A binder at this site has to cover a patchwork of exposed hydrophobic side chains, acidic groups and bare loop backbone, replacing the hydrogen bonds to water that each buried polar group gives up. The target was a HypC/HybG/HupF family hydrogenase formation chaperone from the TACK group, and the binder was an antibody Fv. None of these designs was made or assayed; all structures and outcomes are predictions.

Target sequence: MCWGVPGKVVKVEGYSAIVDFGGGSKREVLLVVDDVKEGDFVVVHAGAAIEKIGRDELEELMGYYVEMADDPETKERIKEVMKEWLER

Starting design: VH: EVQLVESGGGLIQPGGSLRLSCSASEFDISDDLMTWVRQAPGKGLEWVSIIYGRNAAQYADSVKGRFSISRDDSRNTLYLQMNSLRAEDTAVYYCARMGYRSFKKKKKLLPEIWGQGTMVTVSS VL: QSALTQPPSASGSPGQSVTISCTGTRSVFEWLFLVSWYQQHPGKAPKLIISEFGIRQSGVPARFSGSKSGNRASLTVSGLQTEDEADYYCSSDILDENAYVFGTGTKVTVL

The predicted pose of the binder on its target:
Amino acid sequence: MCWGVPGKVVKVEGYSAIVDFGGGSKREVLLVVDDVKEGDFVVVHAGAAIEKIGRDELEELMGYYVEMADDPETKERIKEVMKEWLER
Amino acid sequence: EVQLVESGGGLIQPGGSLRLSCSASEFDISDDLMTWVRQAPGKGLEWVSIIYGRNAAQYADSVKGRFSISRDDSRNTLYLQMNSLRAEDTAVYYCARMGYRSFKKKKKLLPEIWGQGTMVTVSS
Amino acid sequence: QSALTQPPSASGSPGQSVTISCTGTRSVFEWLFLVSWYQQHPGKAPKLIISEFGIRQSGVPARFSGSKSGNRASLTVSGLQTEDEADYYCSSDILDENAYVFGTGTKVTVL
Repeated sequence: MCWGVPGKVVKVEGYSAIVDFGGGSKREVLLVVDDVKEGDFVVVHAGAAIEKIGRDELEELMGYYVEMADDPETKERIKEVMKEWLER
Repeated sequence: EVQLVESGGGLIQPGGSLRLSCSASEFDISDDLMTWVRQAPGKGLEWVSIIYGRNAAQYADSVKGRFSISRDDSRNTLYLQMNSLRAEDTAVYYCARMGYRSFKKKKKLLPEIWGQGTMVTVSS
Repeated sequence: QSALTQPPSASGSPGQSVTISCTGTRSVFEWLFLVSWYQQHPGKAPKLIISEFGIRQSGVPARFSGSKSGNRASLTVSGLQTEDEADYYCSSDILDENAYVFGTGTKVTVL
């Protein structure tokens, strides 16, 4: 893994959270970082939220993944997710 | 030399217990993503367990409740405690440091490192 | 059943190309189908050769390349050499609730 996968926190349940990875794609992940709230952005490695990041950091990270994606469909899907999350 | 060395494998009867060790040289395992992966003879790779920073851990369903991962930072050593062993636990057990990079801290990407494995045989 | 399925074997003569597929077996979000590739020679530990988005790891020859579309990833070994004979695994850490999953594995034989 390079940077881990960004996600948006939907719900916090004790030591875990439901995280949206885009397009309504949700997974329960373990929380290894403090003070996570609904609407926060996190970076997930191997089933755990390791970092909490801000909006500027999210844009930077997702921009990195747009650059790395080889195919145009994947690039557009990443851009759509980023727009959805940042439009709040 | 940067390396991981597993030890503690051997022959054990079903129902027995065994503790594997994984010693790291020339790097510090604290706060790294450390894993155990096993491979039964002639079979594929199977993830077993991972330990995160703060000693949070996750386990494969096949070992949950029977195996426990831990680390001792003062000894720079990862452990896998295996209880209630079964024949299907027979495998070579690898420890590994999963490569990752902290995005927010701009931490350098650390290379993924694997040990050479230790054999566990569970047989009557 | 593994969340990642690979053909059990593939073969080619030296200088040819071999492509190995890795297919997600669960309905997942296609942009999150992110896999890495491992090479394992007999008696050795697995070695990460390709990370997500086809990124070759340091020291891995350029003849190894990875690609993906939808729920399918591919590893291609072009200009096949005898030392490329090994088992190959795809892996992921986002496909389901497990922290990691490995594909079913493919034995590559150089004829």

Numbering runs sequentially along each chain, without an antibody scheme. At the start, VH CDR2 lay against the target's Val32 and Ala46, while VH CDR3 reached from its N-terminal loop past Glu51 to the helix bearing Leu61. VL touched the N-terminus, the Ala46 loop, Phe21 and the helical surface from Tyr65 to Val81.

Round 1 gave the binder arginine in place of VH Leu109 and aspartate in place of VL Glu52, and it was predicted to bind no differently. The leucine had only grazed the target's Met1 and Cys2, so little was lost when arginine found no partner. The shorter VL acid kept its charge and moved from target Met1 to Cys2. The starting design remained the running best.

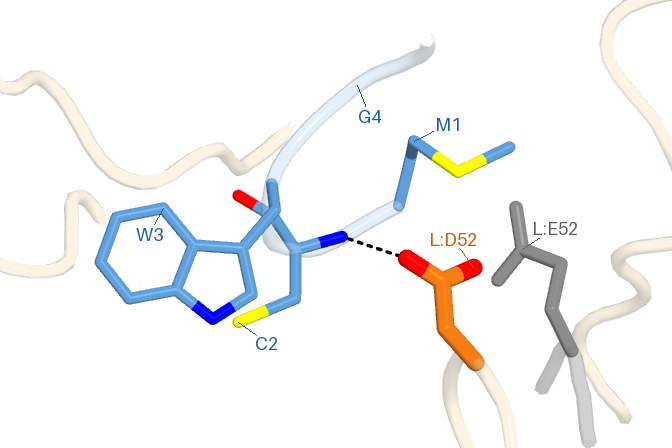
Aspartate in place of VL Glu52 near target Met1, Cys2 and Trp3, with the old side chain gray, the new one orange and the target's residues blue. The close-ups each come from a single predicted structure, whose polar contacts are dashed; the text follows the consensus of the predictions, so the two can differ.

In round 2, predicted affinity after serine in place of VH Ala56 and arginine in place of VH Lys104 was essentially unchanged. Position 56 stayed marginal. Arginine kept the backbone hydrogen bond to target Glu51, added packing and a bond to the Lys52 backbone, and formed a salt bridge with Glu57. The contacts do not explain why this brought no gain. Neither mutation was kept.

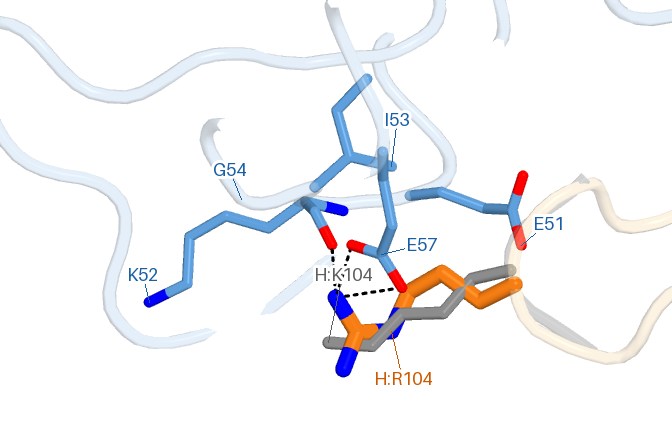
Arginine in place of VH Lys104, with target Glu51, Lys52, Ile53 and Glu57.

With isoleucine in place of VH Gln58 and methionine in place of VH Phe103, the modelled interface of round 3 was about equal to that of the running best. Isoleucine, like glutamine, only skimmed the target's Ala46 loop. Methionine gave up target Trp3 but lay along Glu57, Glu60 and Leu61, suggesting that a flexible hydrophobic chain could stand in for the ring. The running best stood.

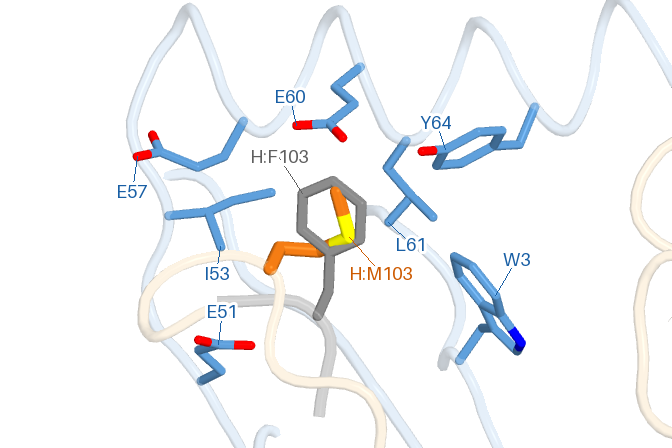
Methionine in place of VH Phe103, with target Trp3, Glu57, Glu60 and Leu61.

According to the model for round 4, aspartate in place of VH Arg101 and arginine in place of VH Lys106 left binding about the same. Position 101 lost its backbone hydrogen bond with target Cys2 and its contact with Trp3. The binder shifted, and the new arginine paired with target Glu57. Gains and losses may have cancelled, and the pair was set aside.

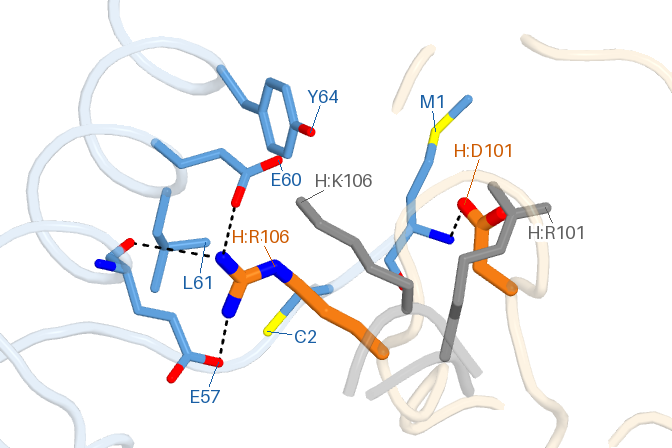
Aspartate in place of VH Arg101 and arginine in place of VH Lys106 near target Met1, Cys2 and Glu57, with the old binder laid onto the new pose.

When round 5 put alanine in place of VL Asp93 and isoleucine in place of VL Leu95, predicted affinity held. Alanine no longer reached target Met1, but it still rested on Ala46 and bonded to it backbone to backbone, which needs no carboxylate. Isoleucine lost the leucine's backbone hydrogen bond to target Arg27 at no apparent net cost. Neither was carried forward.

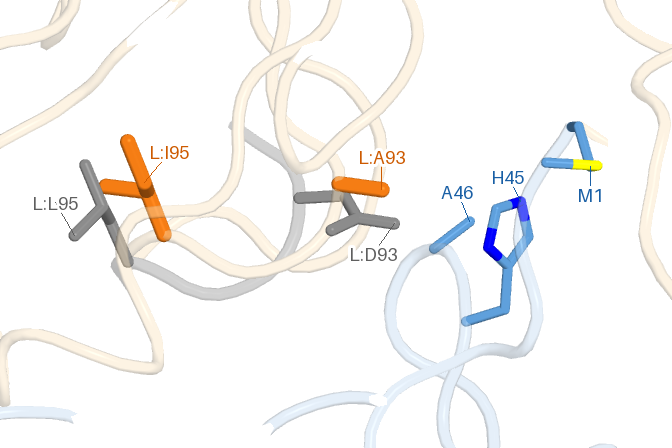
Alanine in place of VL Asp93 and isoleucine in place of VL Leu95, with target Met1, His45 and Ala46.

Given aspartate in place of VH Gly99 and serine in place of VL Ala99 in round 6, the binder was expected to bind worse. The aspartate gained a hydrogen bond to the backbone of target Met1, but nearby VH Arg101 lost its bond with Cys2, and the more polar serine drew away from target Ala46. Burying a charge may have cost more than the new bond repaid, though either mutation could be responsible. Both were dropped.

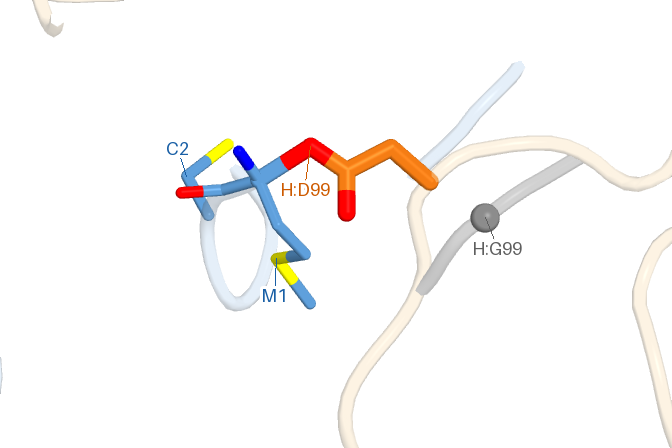
Aspartate in place of VH Gly99, with target Met1 and Cys2.

Round 7 tried asparagine in place of VH Arg54 and valine in place of VH Gly99, after which computed affinity was about unchanged. Asparagine kept the contact with target Val32 but gave up the salt bridge to Asp34, which therefore seemed dispensable. Valine only brushed the target's Met1, Cys2 and His45. The running best stayed as it was.

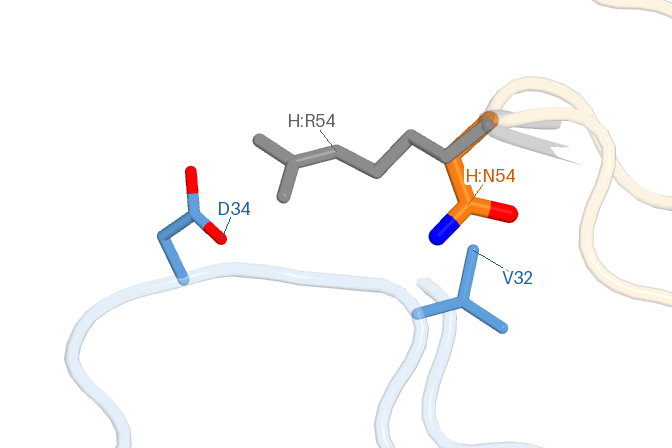
Asparagine in place of VH Arg54, with target Val32 and Asp34.

In round 8, tryptophan in place of VH Arg101 and leucine in place of VH Phe103 gave a predicted interface on a par with the running best. Tryptophan reproduced the arginine's backbone bond with target Cys2 and its packing against Trp3, neither of which requires a charge. Leucine traded target Trp3 for Ile53 while still covering Glu57 and Leu61. Neither was adopted.

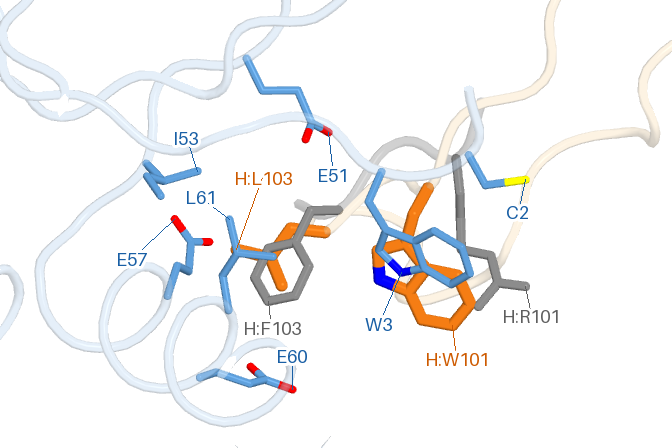
Leucine in place of VH Phe103 and tryptophan in place of VH Arg101, with target Cys2, Trp3, Ile53 and Leu61.

As modelled in round 9, glutamate in place of VH Met98 and valine in place of VL Phe29 increased binding. Methionine had made no lasting contact, whereas glutamate lay against target His45 and hydrogen-bonded to it, a natural pairing of carboxylate and imidazole. The smaller valine gave up packing against target Ser25 and Arg27. Elsewhere, VH Tyr100 left His45 and bonded to target Glu51, and VL Leu95 reached target Phe21. The histidine bond was a plausible source of the gain, but it was not tested alone. This design became the running best.

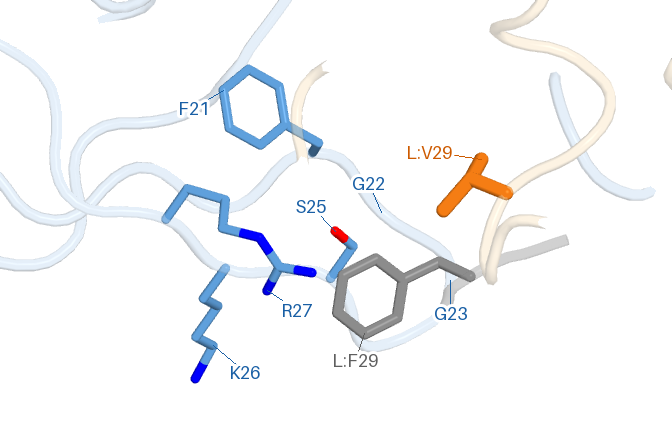
Valine in place of VL Phe29, with target Phe21, Gly22, Ser25 and Arg27.

When valine went in place of VH Phe103 and phenylalanine in place of VL Trp31 in round 10, predicted affinity fell. In the running best, Phe103 stretched along the target helix to Glu60 and Tyr64; the short, branched valine reached neither, though it picked up Ile53. The smaller VL ring kept target Ile78 but exchanged Tyr65 and Thr74 for Val81, and the pose shifted. Lost hydrophobic reach at either site could account for the result. Both were discarded.

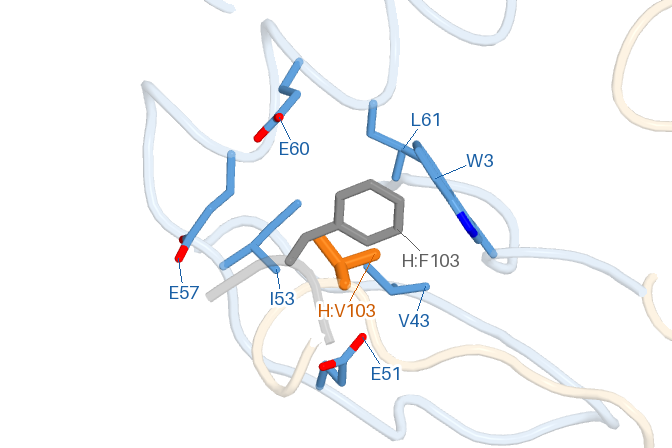
Valine in place of VH Phe103, with target Trp3, Ile53, Glu57, Glu60 and Leu61.

Round 11 gave the binder glycine in place of VH Arg101 and phenylalanine in place of VH Leu109, and it was predicted to bind worse. Glycine lost the backbone bond with target Cys2 and most of the contact with Trp3. Phenylalanine covered target Met1, Cys2 and Trp3, where leucine had hardly reached. Since similar losses at 101 were tolerated in round 4, glycine's flexibility or crowding by the ring may have mattered. The pair was not kept.

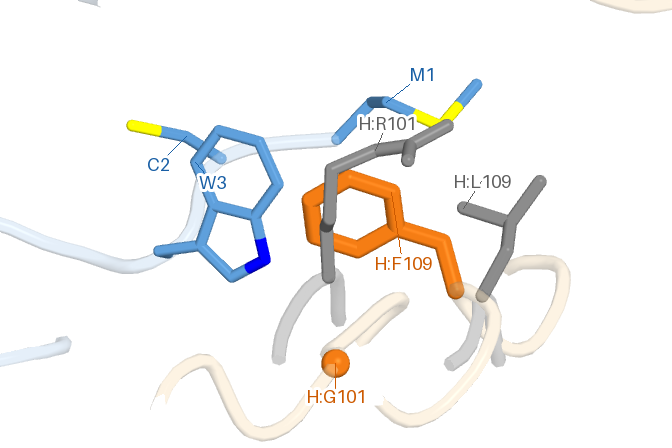
Phenylalanine in place of VH Leu109 and glycine in place of VH Arg101 near target Met1, Cys2 and Trp3, with the old binder laid onto the new pose.

In round 12, predicted affinity after threonine in place of VH Gln58 and asparagine in place of VH Gly99 improved. The glutamine had by then been bonding to the backbone of target Gly47, and the shorter threonine bonded to that of Ala46 instead. Asparagine lost a backbone bond that glycine had acquired with target Cys2. Around them, VH Trp47, Ile50 and Tyr100 settled onto target Ala46, His45 and Met1, respectively. This closer fit may have outweighed the loss of the salt bridge to target Asp34 and some VH Phe103 packing. Both mutations joined the running best, their contributions unseparated.

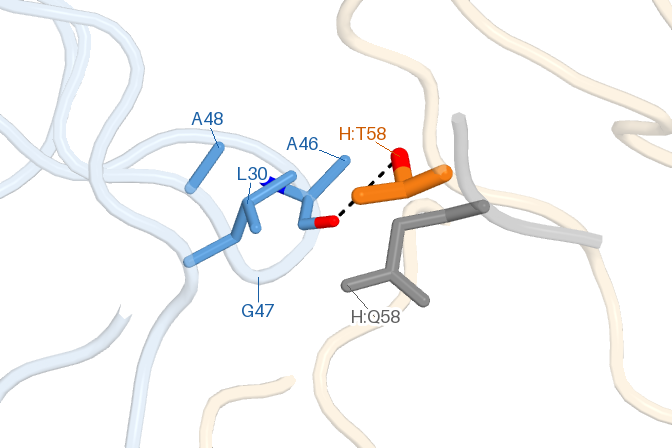
Threonine in place of VH Gln58, with target Leu30, Ala46, Gly47 and Ala48.

With asparagine in place of VL Leu95 and arginine in place of VL Tyr100, the computed interface of round 13 was far worse than that of the running best. Leucine had covered target Val5 and Phe21 and bonded through its backbone to Arg27, while tyrosine had rested on target His45. Their replacements scarcely touched the target. The binder shifted, and VH Ile50 and Tyr52 lost contacts with His45 too. Strongly polar side chains seemed poorly suited to these packing roles, and both were rejected.

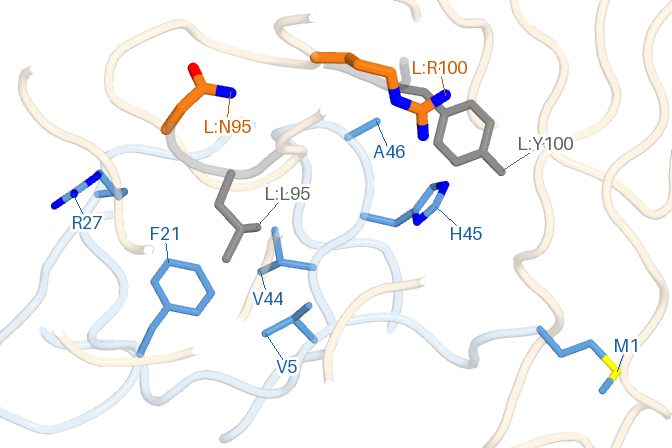
Asparagine in place of VL Leu95 and arginine in place of VL Tyr100, with target Val5, Phe21, Arg27 and His45.

According to the model for round 14, phenylalanine in place of VL Trp31 and methionine in place of VL Phe53 decreased binding. The new phenylalanine kept target Ile78 and Val81 and added Gly22 and Arg77. Methionine retained target Trp3, Tyr64 and Tyr65 but lost Leu61 and Met68, and neighboring VL Glu52 let go of the target's N-terminus. This pointed toward a need for a broad ring at 53, although the same mutation at 31 had also accompanied the decline in round 10. Neither was retained.

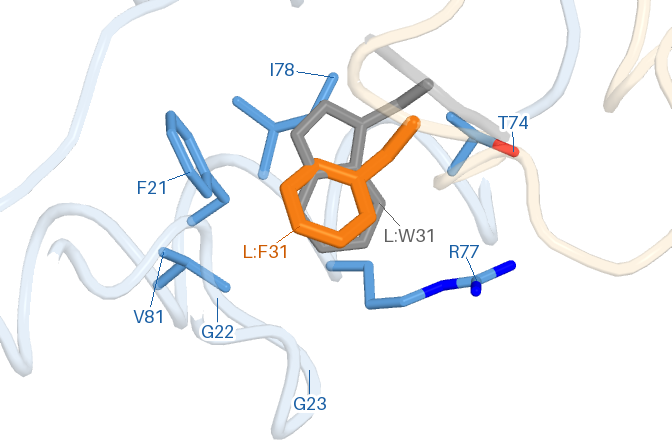
Phenylalanine in place of VL Trp31, with target Gly22, Arg77, Ile78 and Val81.

When round 15 put proline in place of VH Ile50 and arginine in place of VH Tyr52, predicted affinity fell sharply. Proline lost the isoleucine's contact with target His45 and, lacking an amide hydrogen, may have disturbed its own strand. Arginine bonded to His45 and still touched the target's Ala48 and Ile50, but gave up the tyrosine's contact with Val32 and its bonds to the His45 and Ala46 backbone. VH Trp47 and Glu98 also lost packing against that loop. The running best was kept.

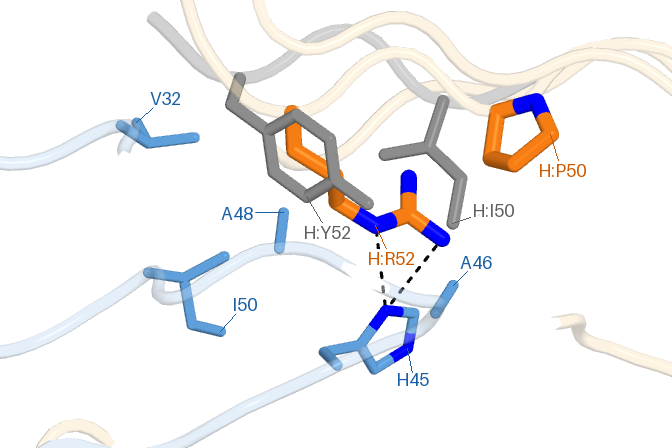
Arginine in place of VH Tyr52 and proline in place of VH Ile50, with target Val32, His45, Ala46, Ala48 and Ile50.

Given methionine in place of VH Ile50 and arginine in place of VL Glu52 in round 16, the binder was expected to bind worse. Methionine kept target His45 and reached Ala46, which VH Trp47 no longer covered. Arginine exchanged the glutamate's contacts with target Met1 and Cys2 for a bond to the Trp3 backbone. Aspartate had been tolerated here, so a positive charge near the target's amino terminus was a plausible liability, though methionine may have contributed. Both were dropped.

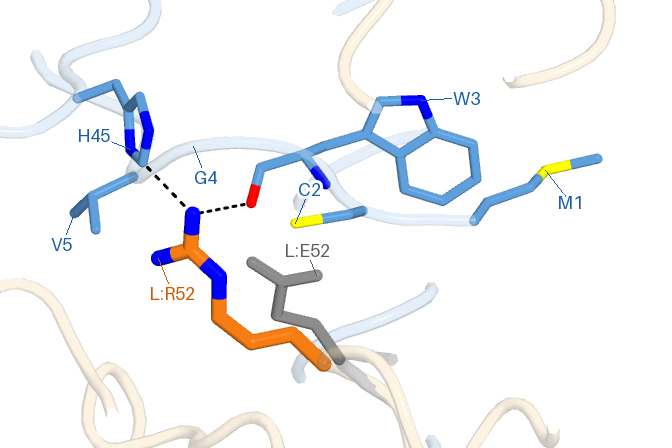
Arginine in place of VL Glu52, with target Met1, Cys2 and Trp3.

The best design overall came from round 12 and was predicted, with a confidently modelled interface, to bind far better than the start. It carried threonine in place of VH Gln58, glutamate in place of VH Met98, asparagine in place of VH Gly99 and valine in place of VL Phe29.

Final design: VH: EVQLVESGGGLIQPGGSLRLSCSASEFDISDDLMTWVRQAPGKGLEWVSIIYGRNAATYADSVKGRFSISRDDSRNTLYLQMNSLRAEDTAVYYCARENYRSFKKKKKLLPEIWGQGTMVTVSS VL: QSALTQPPSASGSPGQSVTISCTGTRSVVEWLFLVSWYQQHPGKAPKLIISEFGIRQSGVPARFSGSKSGNRASLTVSGLQTEDEADYYCSSDILDENAYVFGTGTKVTVL

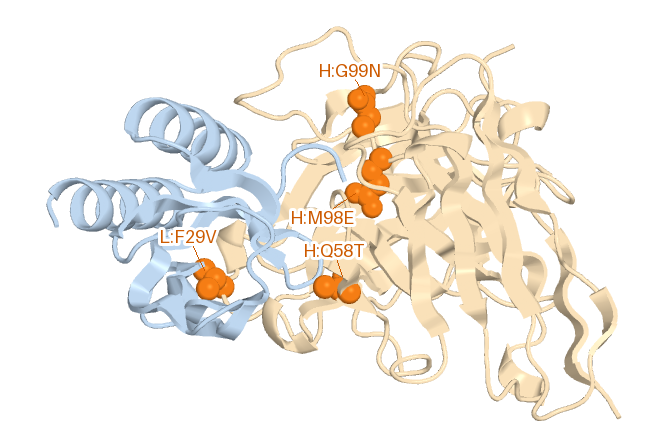
The whole final complex, with the target pale blue, the binder pale orange and the side chains that differ from the start as orange spheres.

The predictions favored, above all, a close fit around the target's His45 and Ala46. That meant glutamate at VH 98 for the histidine, tyrosine at VH 52 and threonine at VH 58 for the backbone, and packing from VH Trp47, VH Ile50 and VL Tyr100. On the target's nonpolar surfaces they favored an aliphatic side chain at VL 95, large aromatics at VL 31 and 53, and phenylalanine, leucine or methionine at VH 103, whose backbone held target Glu51. Near the target's N-terminus they preferred an acid at VL 52 and a neutral residue at VH 99.

Because the mutations came in pairs, each preference is an inference. Added salt bridges to target Glu57 brought no net predicted benefit. The predictions argued against glycine at VH 101, aspartate at VH 99, arginine at VL 52 and smaller replacements for the VL aromatics on the target's helices. They were least favorable when arginine replaced either tyrosine at the His45 loop, together with proline at VH 50 or asparagine at VL 95.